A tyrosine on a loop of SsgA, a bacterial sporulation and cell division protein, is the landmark of this binding site. The site also takes in strand residues, several acidic side chains and a leucine-rich C-terminal helix.

The SsgA target: MRPSKVAITGLPVQLLLSPGAVLMPLRMDLAYDPGDPYAVRVLFTYPDTRRTVEWIMGRDLLAAGMAEPAGEGDVRIWPARTAARDAVHIRLSGLTGTALFEAPAEEIAAFLRATEAVVPSGTESRHLDMGALLTHLLAEG

The starting 68-residue, three-helix minibinder: SLVYRYLARFFRSPEDLRYLREQVRELRDRIRRLLRASGGDDGVAEAPAMIAALFDEYAAPPFQPPPQ

A model of the two together, with the target as the first chain:
């Protein structure tokens, strides 16, 4: 049996270029592969340049940030209330700077529920080849 | 190792990557000591669980240094 990959594409998100100043619309894709069970792949696409930026983050970190502020490093996620609909803020820090994105909470939550249906939290390690991981770990050095 | 390569993808900063490398090396050294003490792989059912525990740390907020 092969567990299904989960993806959602083309989510409208906003890049917050400075507090209260400029919003830049982007598209965000989310992907989850049960063969990579701890990770969510996030792809941002800038519409005017077609540039893409990819980030990998922990599924449980993203899920935690949907409910309350989570993360203390390169990825920080927290819920935000708006008059129109619930959002989530995602702050990504790299070597060249920090970016803050505002993304739709309902669609991200639906994506995460779909990933839980495929690989429940707490069962991730069953999808990894622990023998291979151990062999490679011990071969180092 | 595959453990380091898998987990390194979650981090961008050199500080976090150095910390991760240290944690993976410490895990390897603990497993090696356990295997030597048991006389082989048959006596150690814990090594896969030790690897899983490190991976499970990314299931909660990152194991970064405490907030200052």
């Amino acid at each position: 049996m092969r567990p299904s990959k989960v993806a959602i594409t083309g989510l409208p998100v906003q890049l917050l270029l400075s507090p209260g100043a400029v919003l830049m619309p982007l598209r965000m894709d989310l992907a989850y592969d049960p063969g990579d069970p701890y990770a969510v792949r996030v792809l941002f696409t800038y519409p005017d340049t077609r540039r893409t930026v990819e980030w990998i983050m922990g599924r449980d970190l993203l899920a935690a940030g949907m409910a309350e502020p989570a993360g203390e490093g390169d990825v920080r996620i927290w819920p935000a209330r708006t008059a129109a609909r619930d959002a989530v803020h995602i702050r990504l820090s790299g070597l060249t700077g920090t970016a803050l994105f505002e993304a739709p909470a309902e669609e991200i939550a639906a994506f995460l529920r779909a990933t839980e249906a495929v690989v429940p939290s707490g069962t991730e390690s069953r999808h990894l080849d622990m023998g291979a991981l151990l062999t490679h770990l011990l071969a180092e050095g | 190792s595959l453990v380091y390569r898998y987990l390194a993808r979650f981090f961008r900063s050199p500080e976090d990557l150095r910390y991760l490398r240290e944690q993976v090396r410490e895990l390897r050294d603990r497993i090696r000591r356990l295997l030597r003490a048991s006389g082989g792989d048959d006596g150690v059912a814990e090594a896969p669980a030790m690897i899983a525990a490190l991976f499970d740390e990314y299931a909660a907020p990152p194991f970064q240094p405490p907030p200052q």

Every structure and binding effect here is computed, not measured.

That tyrosine, target Y38, initially meets binder Y6, F10, F55 and D56. Each variant mutates the reference, meaning the best binder so far.

Q: Does V3->I/P48->K make a better or a worse binder? V3, in helix 1, rests on target L133, and P48, in helix 3, on target M130.

A: A better one, by prediction, and it becomes the reference. I3 also reaches target L137 and K48 keeps M130, though binder L35 loses target L138. Fuller hydrophobic packing or removal of a helical proline could be responsible.

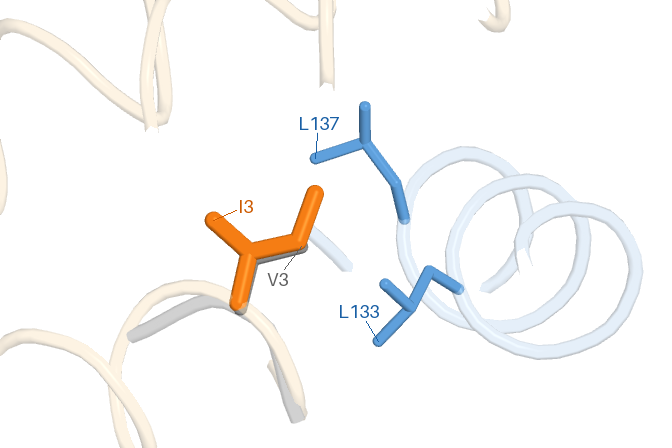
V3->I beside target L133 and L137, with the old side chain gray, the new one orange and target residues blue. Each close-up shows one of several predicted models, with close polar atoms joined by dashes; the text counts only contacts that most of the models share.

Q: What does P61->G/P62->T do to affinity? In the binder's tail, P61 lies against target L61 and A64, and P62 against target G71.

A: It raises predicted affinity, and both mutations carry forward. G61 only grazes the target, T62 has no lasting partner, and binder D56 loses its hydrogen bond to target Y38. The contacts don't explain the gain; perhaps a freer backbone relieves strain.

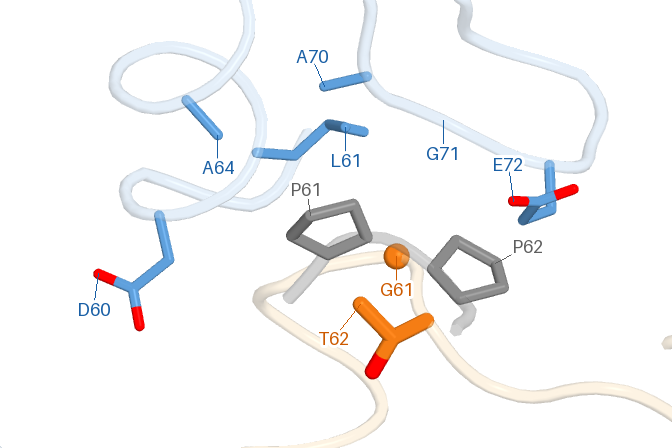
P61->G/P62->T near target L61, A64, G71 and E72.

Q: Does L2->P/I51->R affect binding at all? L2, in helix 1, touches target L133 and H136; I51, in helix 3, sits among target M130, L133 and L134.

A: Yes, modelled binding weakens greatly, and no reliable bound arrangement emerges. Burying a charge among nonpolar residues is a likely cost, though the proline may contribute.

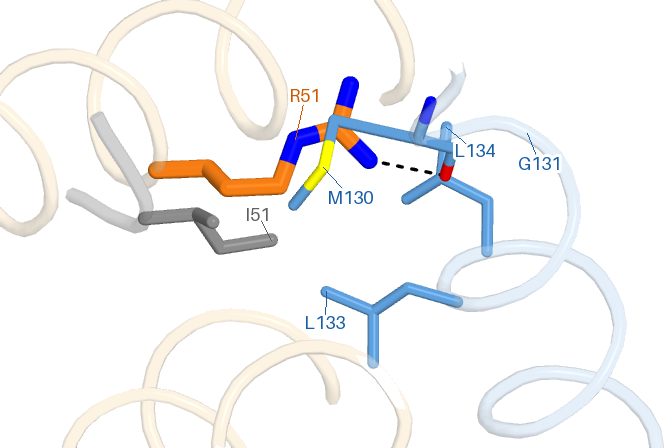
I51->R by target M130, L133 and L134.

Q: Suppose we introduce Y6->V/R28->V. Y6, in helix 1, packs against and hydrogen-bonds with target D36 and Y38; R28, in helix 2, leans on target L137. Is binding predicted to drop?

A: Yes, steeply. The binder cannot be placed with confidence. Valine is short and a poor helix former, which could matter at either position.

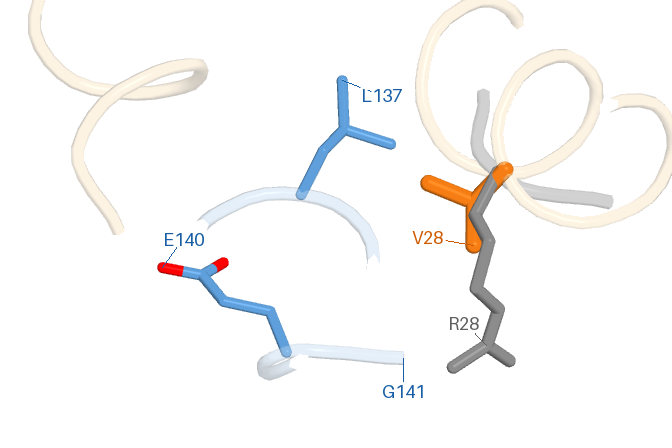
R28->V near target L137, E140 and G141.

Q: Should we expect improvement from I31->M/A60->W? I31, in helix 2, contacts target L134, while A60, in helix 3, skims target D60 and L61.

A: No, expect a large decline. M31 adds target L137 and W60 settles against target D60, L61 and A64, but binder A59 loses its backbone hydrogen bond with target L61. Extra bulk may distort the fit despite the added contacts.

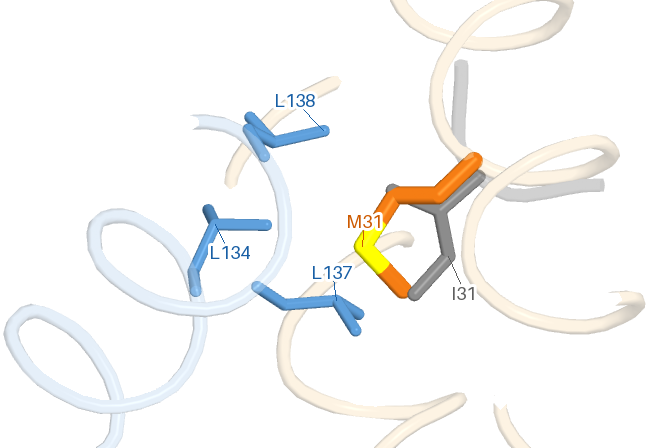
I31->M alongside target L134, L137 and L138.

Q: Is R12->V/A59->R worth pursuing? Loop residue R12 lies on target W55 and hydrogen-bonds to target D74 and the E54 backbone. A59, in helix 3, touches target Y38 and bonds to the L61 backbone.

A: No, it is predicted to bind worse. V12 touches only target D74, and binder S13 loses its bond there. Binder R59 gains a salt bridge to target E124, apparently too little to offset the lost backbone hydrogen bonds.

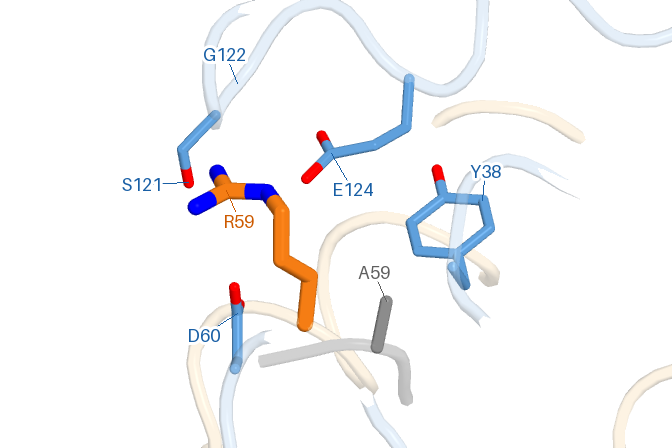
A59->R near target Y38, D60 and E124, with the old binder overlaid on the new pose.

Q: Is the binder better or worse with L2->Y/R32->Y? L2 meets target L133 and H136, and R32, in helix 2, hydrogen-bonds to the backbone of target L138 and E140.

A: Much worse, as modelled, with no dependable complex. Tyrosine may crowd position 2 or fail to replace arginine's bonds at the end of the target helix.

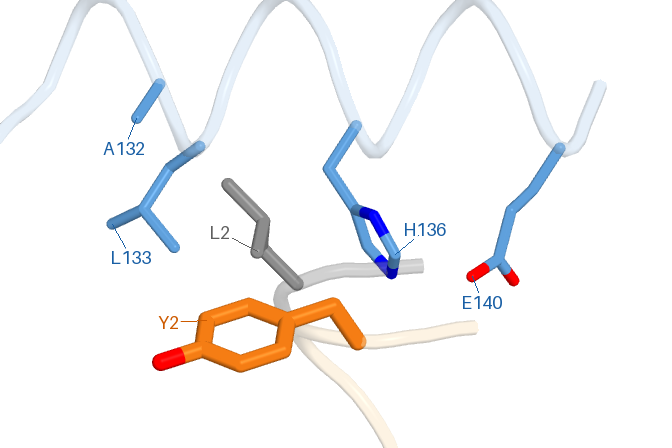
L2->Y beside target L133, H136 and E140.

Q: How does R12->V/R28->H change affinity? R12 engages target E54, W55 and D74, and R28 rests on target L137.

A: Computed affinity falls sharply, leaving the binder's placement uncertain. The earlier V12 variant fares less badly, which casts suspicion on H28, but neither mutation is tested alone.

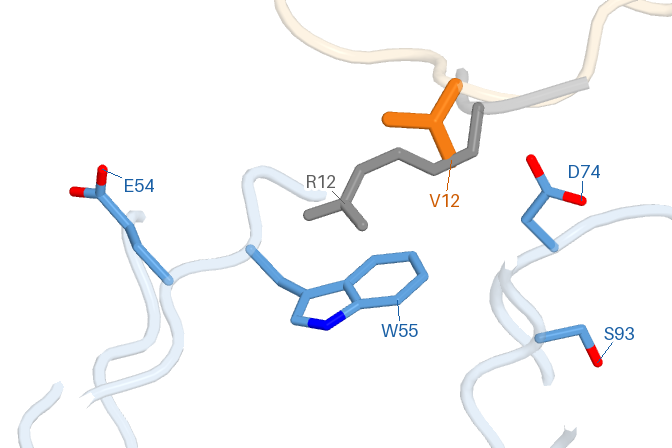
R12->V near target E54, W55 and D74, with the variant overlaid on the reference pose.

Q: Does L27->M/A60->E do anything to binding? L27, in helix 2, presses on target L137; A60 lightly brushes target D60 and L61.

A: Yes, it weakens predicted binding. M27 scarcely reaches L137, and E60 lands against the target's similarly charged D60. Looser packing and repulsion are both plausible causes.

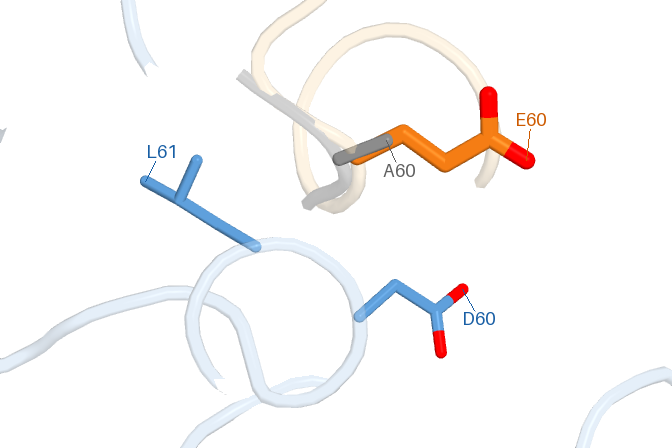
A60->E next to target D60 and L61.

Q: With F10->Y/L27->Q, is binding predicted to drop? F10, in helix 1, nestles against target Y38, A39 and I56, and L27 against target L137.

A: Yes, by a wide margin, and no convincing pose remains. Both mutations put polar groups into nonpolar contacts, where shedding water is probably costly.

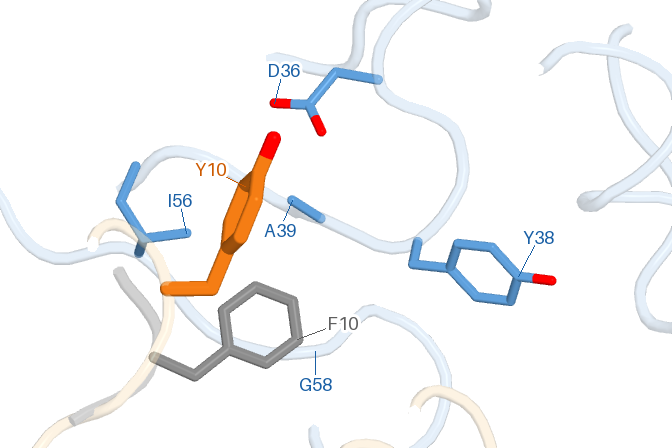
F10->Y among target Y38, A39 and I56, with the variant overlaid on the reference pose.

Q: Would L2->M/G61->E improve the binder? L2 contacts target L133 and H136, while G61, in the tail, grazes target L61, G71 and E72.

A: No, expect no meaningful change, so the reference stays. M2 keeps both partners and E61 hardly touches target L61. Methionine seems an adequate hydrophobic substitute here.

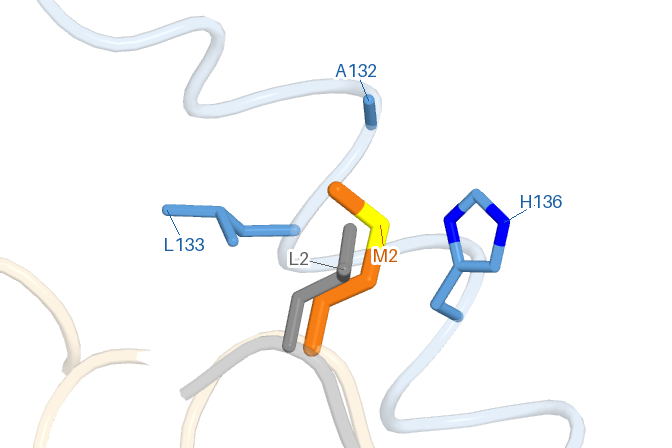
L2->M by target A132, L133 and H136.

Q: Is S1->H/D56->Q worth pursuing? The N-terminal S1 hydrogen-bonds to target E140, and D56, in helix 3, sits near the negative charge of target E124.

A: Not for binding, which is predicted to stay level. H1 loses the E140 bonds, as does binder R32, while Q56 removes the like-charge pairing. These effects may cancel, or each may be small.

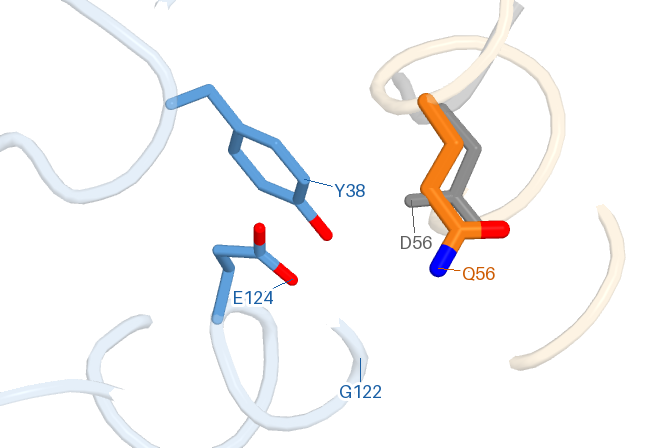
D56->Q near target Y38 and E124.

Q: Does R9->A/F55->P yield a better or a worse binder? R9, in helix 1, salt-bridges to target D36 and touches I56; F55, in helix 3, fits against target Y38, L128 and L133.

A: A far worse one in the prediction, without a trustworthy pose. Alanine cannot form the salt bridge, and proline removes an aromatic ring while probably disrupting helix 3. Their shares cannot be separated.

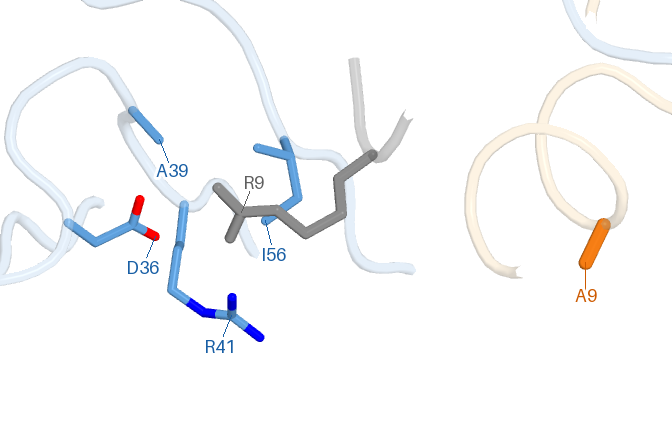
R9->A near target D36, R41 and I56, with the variant overlaid on the reference pose.

Q: What happens to affinity with F11->Y/A60->S? Loop residue F11 only brushes target D74, as A60 does target D60 and L61.

A: Predicted affinity stays about the same. Y11 and S60 remain at the fringe, where added hydroxyls can presumably face water.

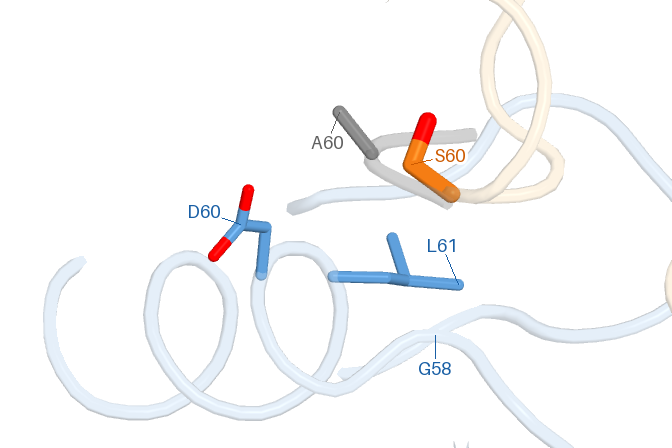
A60->S beside target G58, D60 and L61.

Q: Does F10->I/L27->K matter for binding? F10 covers target Y38, A39 and I56, and L27 meets target L137.

A: Yes, computed binding is much weaker, and the pose becomes unreliable. Isoleucine lacks the flat ring and lysine brings charge to a hydrophobic contact; either could spoil the fit.

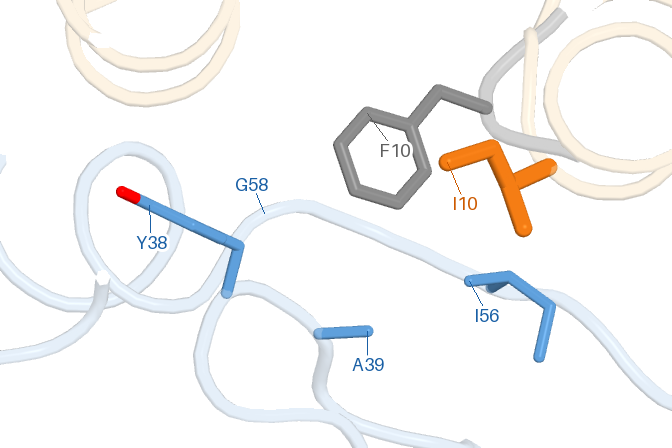
F10->I by target Y38, A39 and I56, with the variant overlaid on the reference pose.

Q: Take R12->Q/Y58->V. R12 contacts target E54, W55 and D74, while Y58, in helix 3, has no consistent target partner. Is binding predicted to drop?

A: No, it is predicted to rise, and this becomes the reference. Q12 keeps W55 and its backbone bond to D74, and adds packing against target D74 and G94. Glutamine may fit more snugly, although V58 could help indirectly.

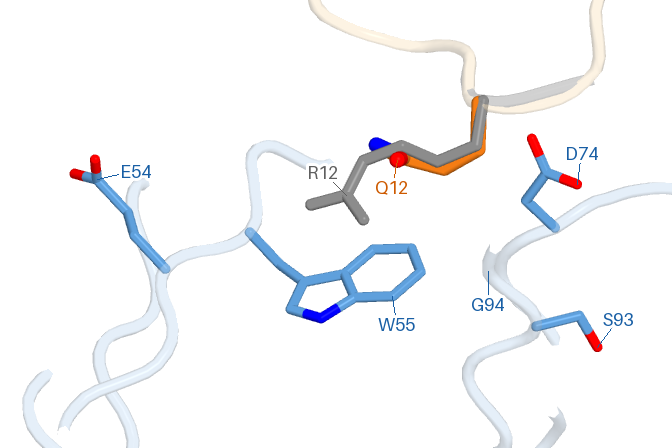
R12->Q among target W55, D74 and G94.

Q: Should we expect a gain from Y6->Q/Q64->T? Y6 hydrogen-bonds to target D36 and rests on target Y38; Q64, in the tail, touches target E72.

A: No, expect comparable binding. Q6 barely reaches D36, while T64 gains a hydrogen bond to E72. That bond may compensate, or the Y6 ring may matter less than its contacts suggest.

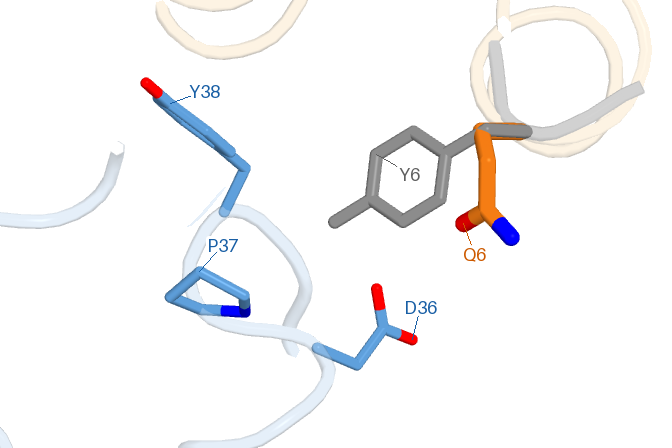
Y6->Q near target D36, P37 and Y38.

The best design overall carries V3->I/R12->Q/P48->K/Y58->V/P61->G/P62->T. It has a confidently modelled interface and is predicted to bind far better than the start.

Its sequence: SLIYRYLARFFQSPEDLRYLREQVRELRDRIRRLLRASGGDDGVAEAKAMIAALFDEVAAGTFQPPPQ

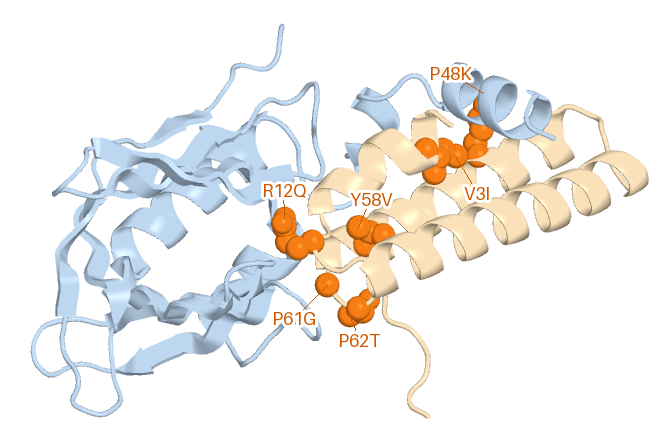
The final complex, with the target pale blue, the binder pale orange and side chains that differ from the start as orange spheres.

So what does SsgA want? Because mutations come in pairs, individual roles are inferred. The predictions favor hydrophobic side chains at binder positions 2, 3, 27, 31 and 51, covering the target helix from M130 to L137, and binder F10 and F55 against target Y38. They favor keeping binder R9 paired with target D36, and binder R28 and R32 at the target's C-terminal end. Glutamine appears to suit binder position 12, beside target W55 and D74, as do glycine and threonine in place of prolines at binder 61 and 62.

The predictions disfavor variants with polar or charged groups at binder positions 10, 27 or 51, proline at 2 or 55, shorter side chains at 28, valine at 12, or a bulky or acidic residue at 60. They reward preserving the nonpolar core more reliably than simply adding contacts.